# Changing the interface of a minibinder

The target is bacterial 3-deoxy-D-manno-octulosonate 8-phosphate phosphatase.

Target sequence: MPMTMQLPFPDLSRIRLLLVDVDGVLTDGGLYYFAEQDFALRFHVRDGLGLRRAVEAGIIGGVVSGRSSPQVRRRAEELGLEEIHLAVRDKGAVVREILERREIAGEQACFIGDDVVDLPAMALVGLPVAVADAVTEVRRAARLVTRASGGQGAVREVIDLLLAERRNADHPRESQP

Starting binder sequence: QSEEEESAEYYAIYYSFQEAFYDLREEKGDPDYTLSSYYESLSEEQRKEYASIMARFYAYLLKRAAELQ

Structure prediction before any mutation:
Amino acid sequence: MPMTMQLPFPDLSRIRLLLVDVDGVLTDGGLYYFAEQDFALRFHVRDGLGLRRAVEAGIIGGVVSGRSSPQVRRRAEELGLEEIHLAVRDKGAVVREILERREIAGEQACFIGDDVVDLPAMALVGLPVAVADAVTEVRRAARLVTRASGGQGAVREVIDLLLAERRNADHPRESQP
Amino acid sequence: QSEEEESAEYYAIYYSFQEAFYDLREEKGDPDYTLSSYYESLSEEQRKEYASIMARFYAYLLKRAAELQ
């Protein structure tokens, strides 16, 4: 019978669901208002490649945003994110519904947030993540804090760690240093 | 000592652990160096201490999560 190793931190190799906030996570939180038109959002291309790689590796990706905008839907769809939740008033309720419907344990889910509205969603997952420039309350509720800020590759940073852990779990490395 | 104060102490220690991991990963120049590999590279004594701290921090997070429900 193989011995089960119990890690003292979330097992990143077991993450099956990656949910992210948009404003302040996929973006820097900035809105570009125009006098007579809708606003613009800036997405980082490194986050885009990261999310595509996560989806290709079999991780279910999604966005959970209090904002309703066609720009977010378009971006999420082009990246292959299956869970697209916009105009959300209660992010905890949405995350709970996703976990129940997909039969995914909280320990297998990651949520990346930046502000207090993200706390209910972060509380339901085994890997709550804060971006570097998240408010203090959110950073203190996270099990991982990125070095990159929102809109500056923070989502890519998390994905790179997740995928490295999966590769390590599939092909255990020899002893190091 | 309040749970919030104790949690802040555990968070600070965990954050220092995470920062050491990031620094070492950057020093190695190896994007495939993992948190699991870093944890396994620690001495038995260091692993035991870290696991104890993380269990208490995680217990605090679970309590707080229940209070948000």

All structures and the effects of each change are computed predictions, not measurements.

## 1. F21L/M54A

Binder F21, in helix 1, rests against target L161, and binder M54, in helix 3, against target P8. The variant is predicted to bind far less tightly than the baseline, here the starting design. It cannot be placed reliably on the target. Shrinking both side chains may weaken hydrophobic packing.

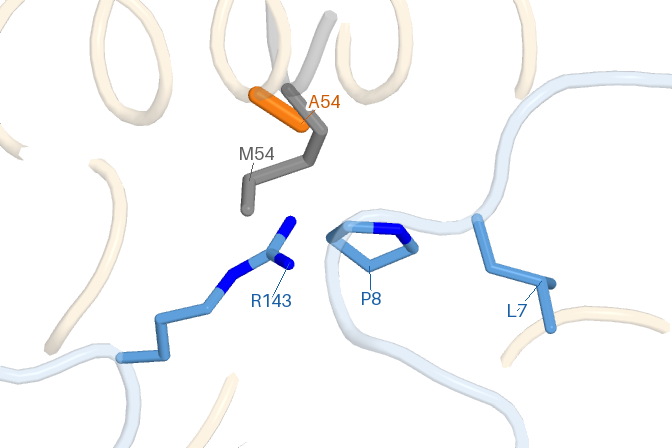
M54A near target L7, P8 and R143, with the old side chain gray, the new one orange and target residues blue. Only one of the repeated predictions is pictured each time, with dashes for its possible hydrogen bonds; the text follows the consensus of the predictions, so the two can differ.

## 2. E19K/T34S/S36T/R47Q

Binder E19 forms a salt bridge with target R147, and loop residue T34 touches target A164, E165 and N168. In helix 2, binder S36 hydrogen-bonds to target E165, while binder R47, in helix 3, has no steady partner.

By prediction, this is probably a better binder, and it becomes the baseline. T36 keeps the hydrogen bonds and adds target L7, Q47 reaches target M5, S34 retains only target E165, and K19 loses the bridge. Added packing against the target's N-terminal segment may outweigh the losses, though no single change can be credited.

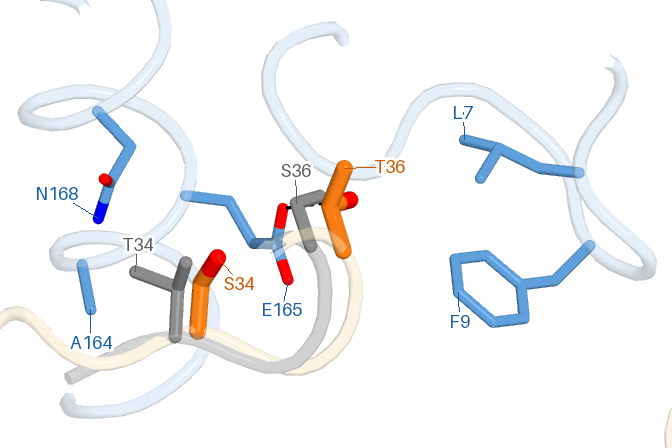
S36T and T34S near target L7, F9, A164, E165 and N168.

## 3. Y22L/Y39H/Y58L

Binder Y22 contacts target R147 and L161 and hydrogen-bonds to target E157. Binder Y39 lies along target M5, L7 and P8, and binder Y58 against target R143. Swapped into the baseline, these changes are predicted to impair binding. L22 holds only target R147, H39 moves to target F9, and L58 merely grazes the target. The smaller side chains plausibly lack the tyrosines' reach.

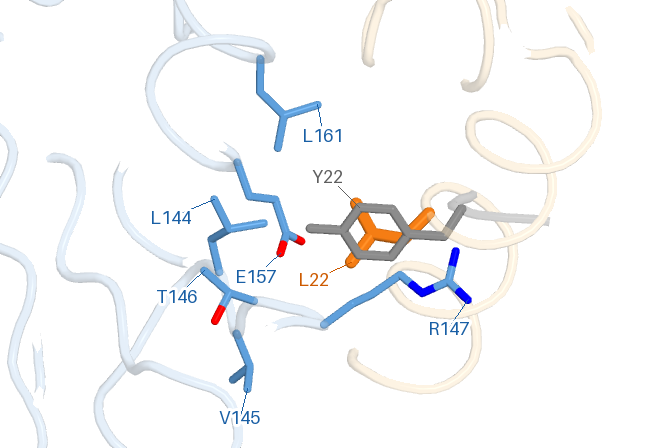
Y22L near target R147, E157 and L161.

## 4. D32M/Y39W

Binder loop residue D32 pairs with target R167 and bonds through its backbone to target N168. Binder Y39 covers target M5, L7 and P8. The variant is predicted to bind about as tightly as the baseline, which stays. The binder shifts, with M32 against target L163, A164 and R167, and W39 hydrogen-bonded to the backbone of target M5. These gains may simply balance the lost salt bridge.

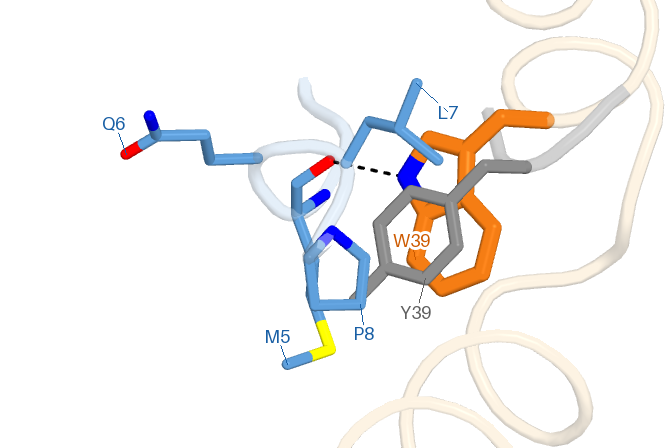
Y39W near target M5, Q6, L7 and P8.

## 5. E40S/L61K

Binder E40 touches target M5, while binder L61, in helix 3, sits among target L119, M122, A123, P128 and A141. The prediction marks this as probably a far worse binder. S40 hardly reaches its partner, and K61 keeps only target P128 while bonding to the backbone of target V125. Placing a charge in a hydrophobic patch is a likely cost.

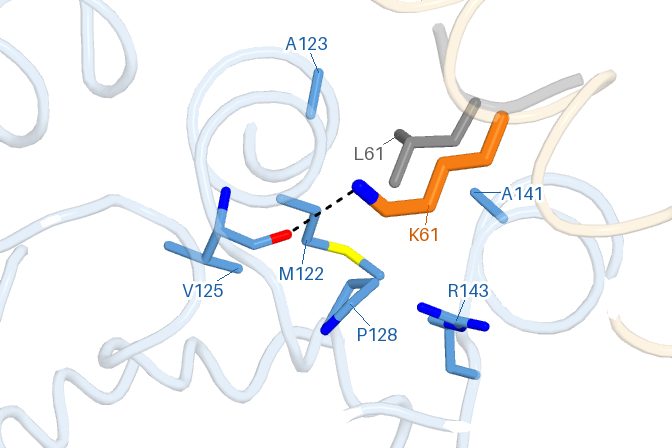
L61K near target A123, V125, P128 and A141, with the old binder laid onto the new pose.

## 6. E26Q/D30Q/L35H/Y58Q

Binder E26 grazes target R147, and binder D30 pairs with target R173. Binder L35 contacts target F9 and E165, and binder Y58 meets target R143. In the baseline, these changes are predicted to impair binding greatly. H35 keeps the leucine's contacts, but Q26, Q30 and Q58 only brush the target. Losing both a salt bridge and aromatic packing may explain the drop.

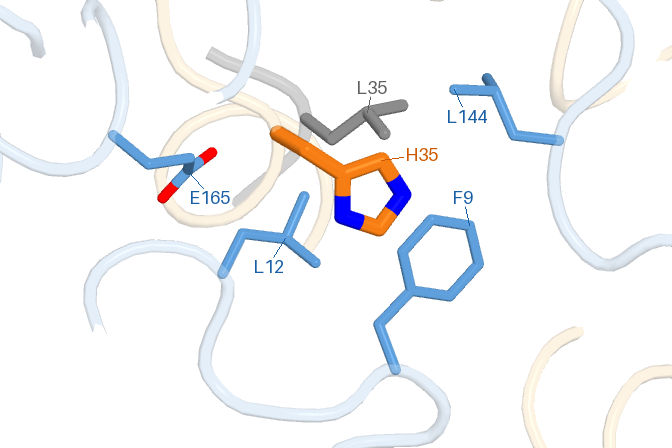
L35H near target F9, L12, L144 and E165.

## 7. K48E/Y58F/L62D

In binder helix 3, K48 has no steady partner, Y58 leans on target R143, and L62 skims target A123. The variant is predicted to bind more tightly than the baseline and replaces it.

F58 keeps target R143 and adds F9 and P10, D62 forms a salt bridge with the same arginine, and E48 remains free. Removing the hydroxyl may let the ring settle against nonpolar residues while the aspartate offsets the arginine's charge, but the contributions cannot be separated.

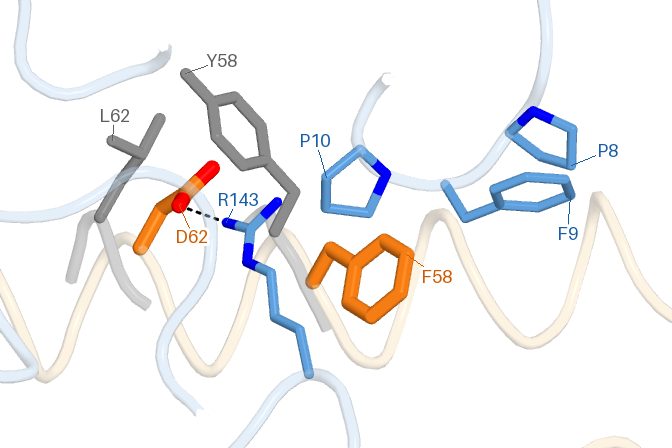
Y58F and L62D near target F9, P10 and R143, with the old binder laid onto the new pose.

## 8. F17Y/F21D/D32Y/L61F

Binder F17 brushes target F9, and binder D32 pairs with target R167. Binder F21 and L61 meet target L161 and A141, respectively. As modelled, this is probably a far worse binder, and no dependable complex emerges. An aspartate facing leucine, a lost salt bridge and extra bulk at binder position 61 could each contribute.

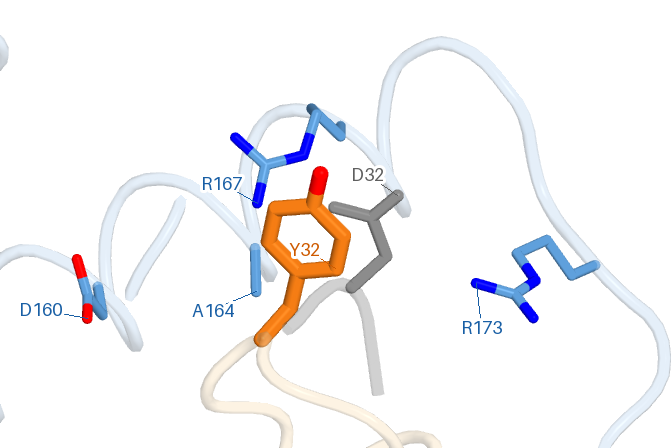
D32Y near target D160, A164, R167 and R173, with the variant laid onto the earlier design's pose.

## 9. Y11K/K19E

In binder helix 1, Y11 lies against target R139 and R140, and K19 sits near the like charge of target R147. Swapped into the baseline, the pair is predicted to impair binding. E19 restores its salt bridge, but K11 holds only target R140. Trading a ring for a positive charge beside arginines probably costs more than the bridge returns.

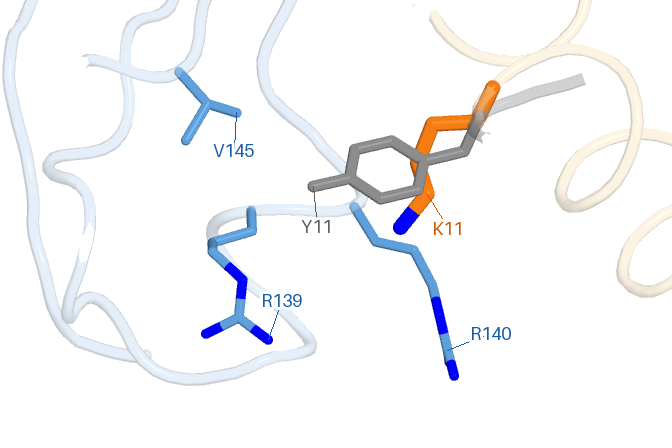
Y11K near target R139, R140 and V145.

## 10. F21L/D23E/R25L/L35Y

Binder F21 and R25 both contact target L161, binder D23 pairs with target R147, and binder L35 meets target F9 and E165. The variant is predicted to bind far less tightly than the baseline. Its position is too uncertain to read contacts. F21L also appears in candidate 1, which suggests, without proving, that the ring matters.

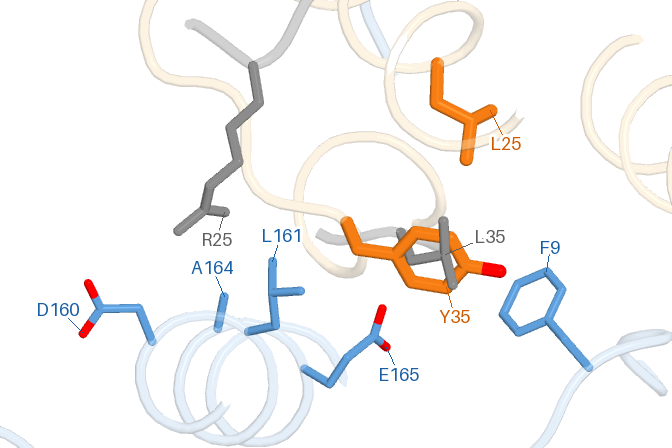
L35Y and R25L near target F9, L161 and E165, with the variant laid onto the earlier design's pose.

## 11. Y14H/Y39F/S41P/F58L

Binder Y14 hydrogen-bonds to the backbone of target R143, binder Y39 and F58 together cover target L7 through P10, and binder S41 skims the target's C-terminal tail. The computed verdict is probably a far worse binder, with no reliable placement. Proline may distort binder helix 2, and the shorter side chains may fail to reach their partners.

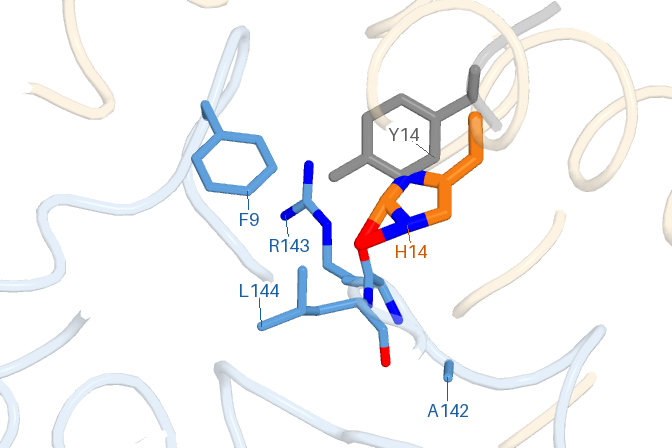
Y14H near target F9, A142, R143 and L144.

## 12. R25M/Y39M/E40Q

Binder R25 touches target L161, binder Y39 spans target L7, P8 and F9, and binder E40 contacts target M5 and S175. In the baseline, these changes are expected to impair binding severely. M25 scarcely reaches its partner, M39 keeps only target L7, and Q40 has no lasting contact. Thinner packing is the likely cause.

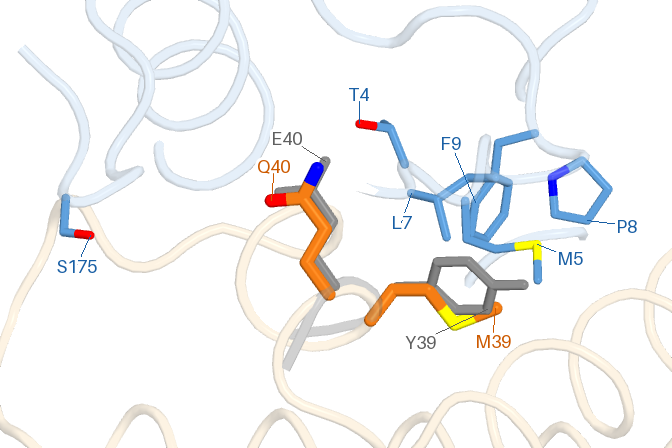
Y39M and E40Q near target M5, L7, P8, F9 and S175.

## 13. R25A/E40D/A65S/L68M

Binder R25 meets target L161, and binder E40 meets target M5 and S175. Late in binder helix 3, A65 and L68 share target A123, with L68 also reaching target L119. The variant is predicted to bind far less tightly than the baseline. No trustworthy structure explains why, though truncating the arginine and adding a hydroxyl at a nonpolar patch may contribute.

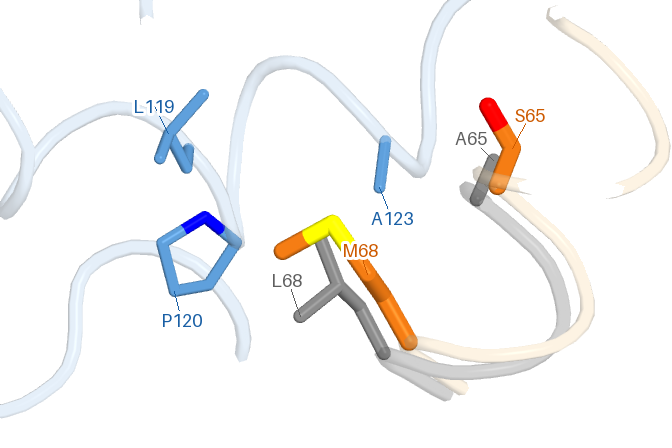
L68M and A65S near target L119, P120 and A123.

## 14. E26F/D32I/S37A/R64H

Binder E26, D32 and R64 form salt bridges with target R147, R167 and E137, respectively, and binder S37 hydrogen-bonds to target N168. By prediction, this is probably a far worse binder. Its placement is unresolved. Candidate 4 tolerates replacing D32, so the cost may lie in removing several polar links together.

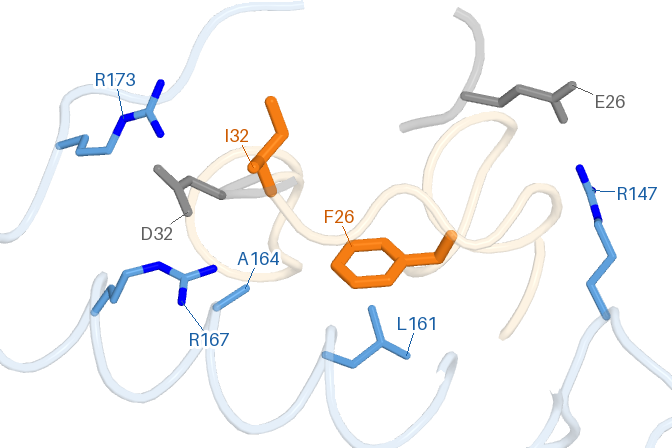
D32I and E26F near target R147 and R167, with the variant laid onto the earlier design's pose.

## 15. Y11P/Y39E/F57Y

Binder Y11 rests on target R139 and R140, and binder Y39 on target L7, P8 and F9. Binder F57 lightly touches target R140 and A142. Swapped into the baseline, these changes are predicted to impair binding greatly. The complex is poorly defined. Proline may disrupt binder helix 1, and glutamate is probably ill suited to a nonpolar surface.

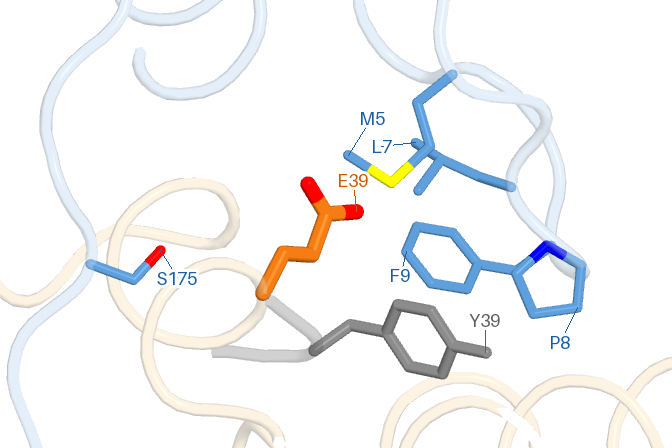
Y39E near target L7, P8 and F9, with the variant laid onto the earlier design's pose.

## 16. Y11F/K19L

Binder Y11 contacts target R139 and R140, while binder K19 lies close to the positive target R147. The variant is predicted to bind more tightly than the baseline and is carried forward. F11 keeps both arginines and adds target V145, while L19 only grazes target R147. Wider ring packing and relief of charge repulsion may both help.

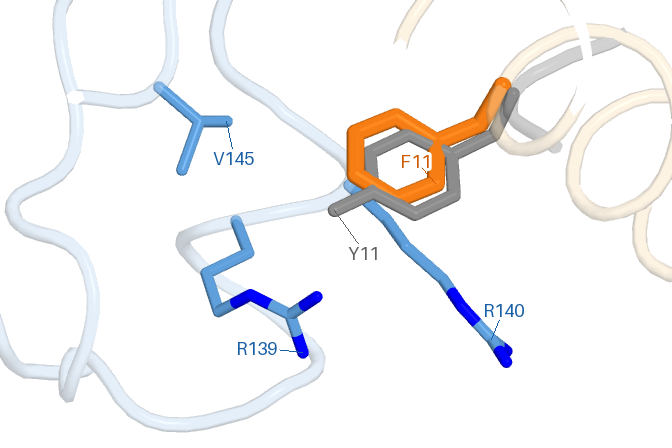
Y11F near target R139, R140 and V145.

## What the predictions favor

Candidate 16 is the best design overall, with a confidently modelled interface and far better predicted binding than the start. It carries Y11F/E19L/T34S/S36T/R47Q/K48E/Y58F/L62D.

Final binder sequence: QSEEEESAEYFAIYYSFQLAFYDLREEKGDPDYSLTSYYESLSEEQQEEYASIMARFFAYLDKRAAELQ

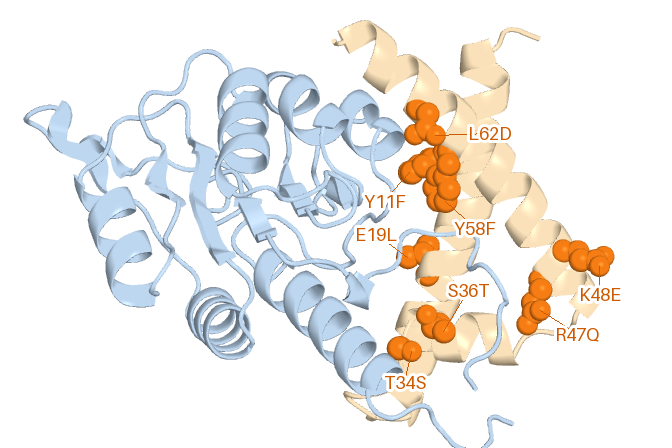
The final complex, with the target pale blue, the binder pale orange and side chains that differ from the start as orange spheres.

Because every candidate combines changes, preferences at single positions are inferences. The predictions favor aromatic rings on the binder: phenylalanine at 11 against target R139, R140 and V145, at 21 against target L161, and at 58 against target F9, P10 and R143. Binder position 39 suits tyrosine or tryptophan along target L7 and P8, and tyrosines at 14 and 22 supply hydrogen bonds to the target backbone. Nonpolar binder L35, L61, A65 and L68 cover target F9, A141, A123 and L119.

Around this packing, the predictions favor acidic binder residues facing target arginines: 23 and 26 toward R147, 30 toward R173, 62 toward R143 and, less strictly, 32 toward R167. They also favor keeping binder R25 against target L161, and binder T36 beside target L7 and E165.

They disfavor lysine beside the target's arginines, charges at binder positions 21, 39 and 61, smaller replacements for the interface rings, and proline within the helices.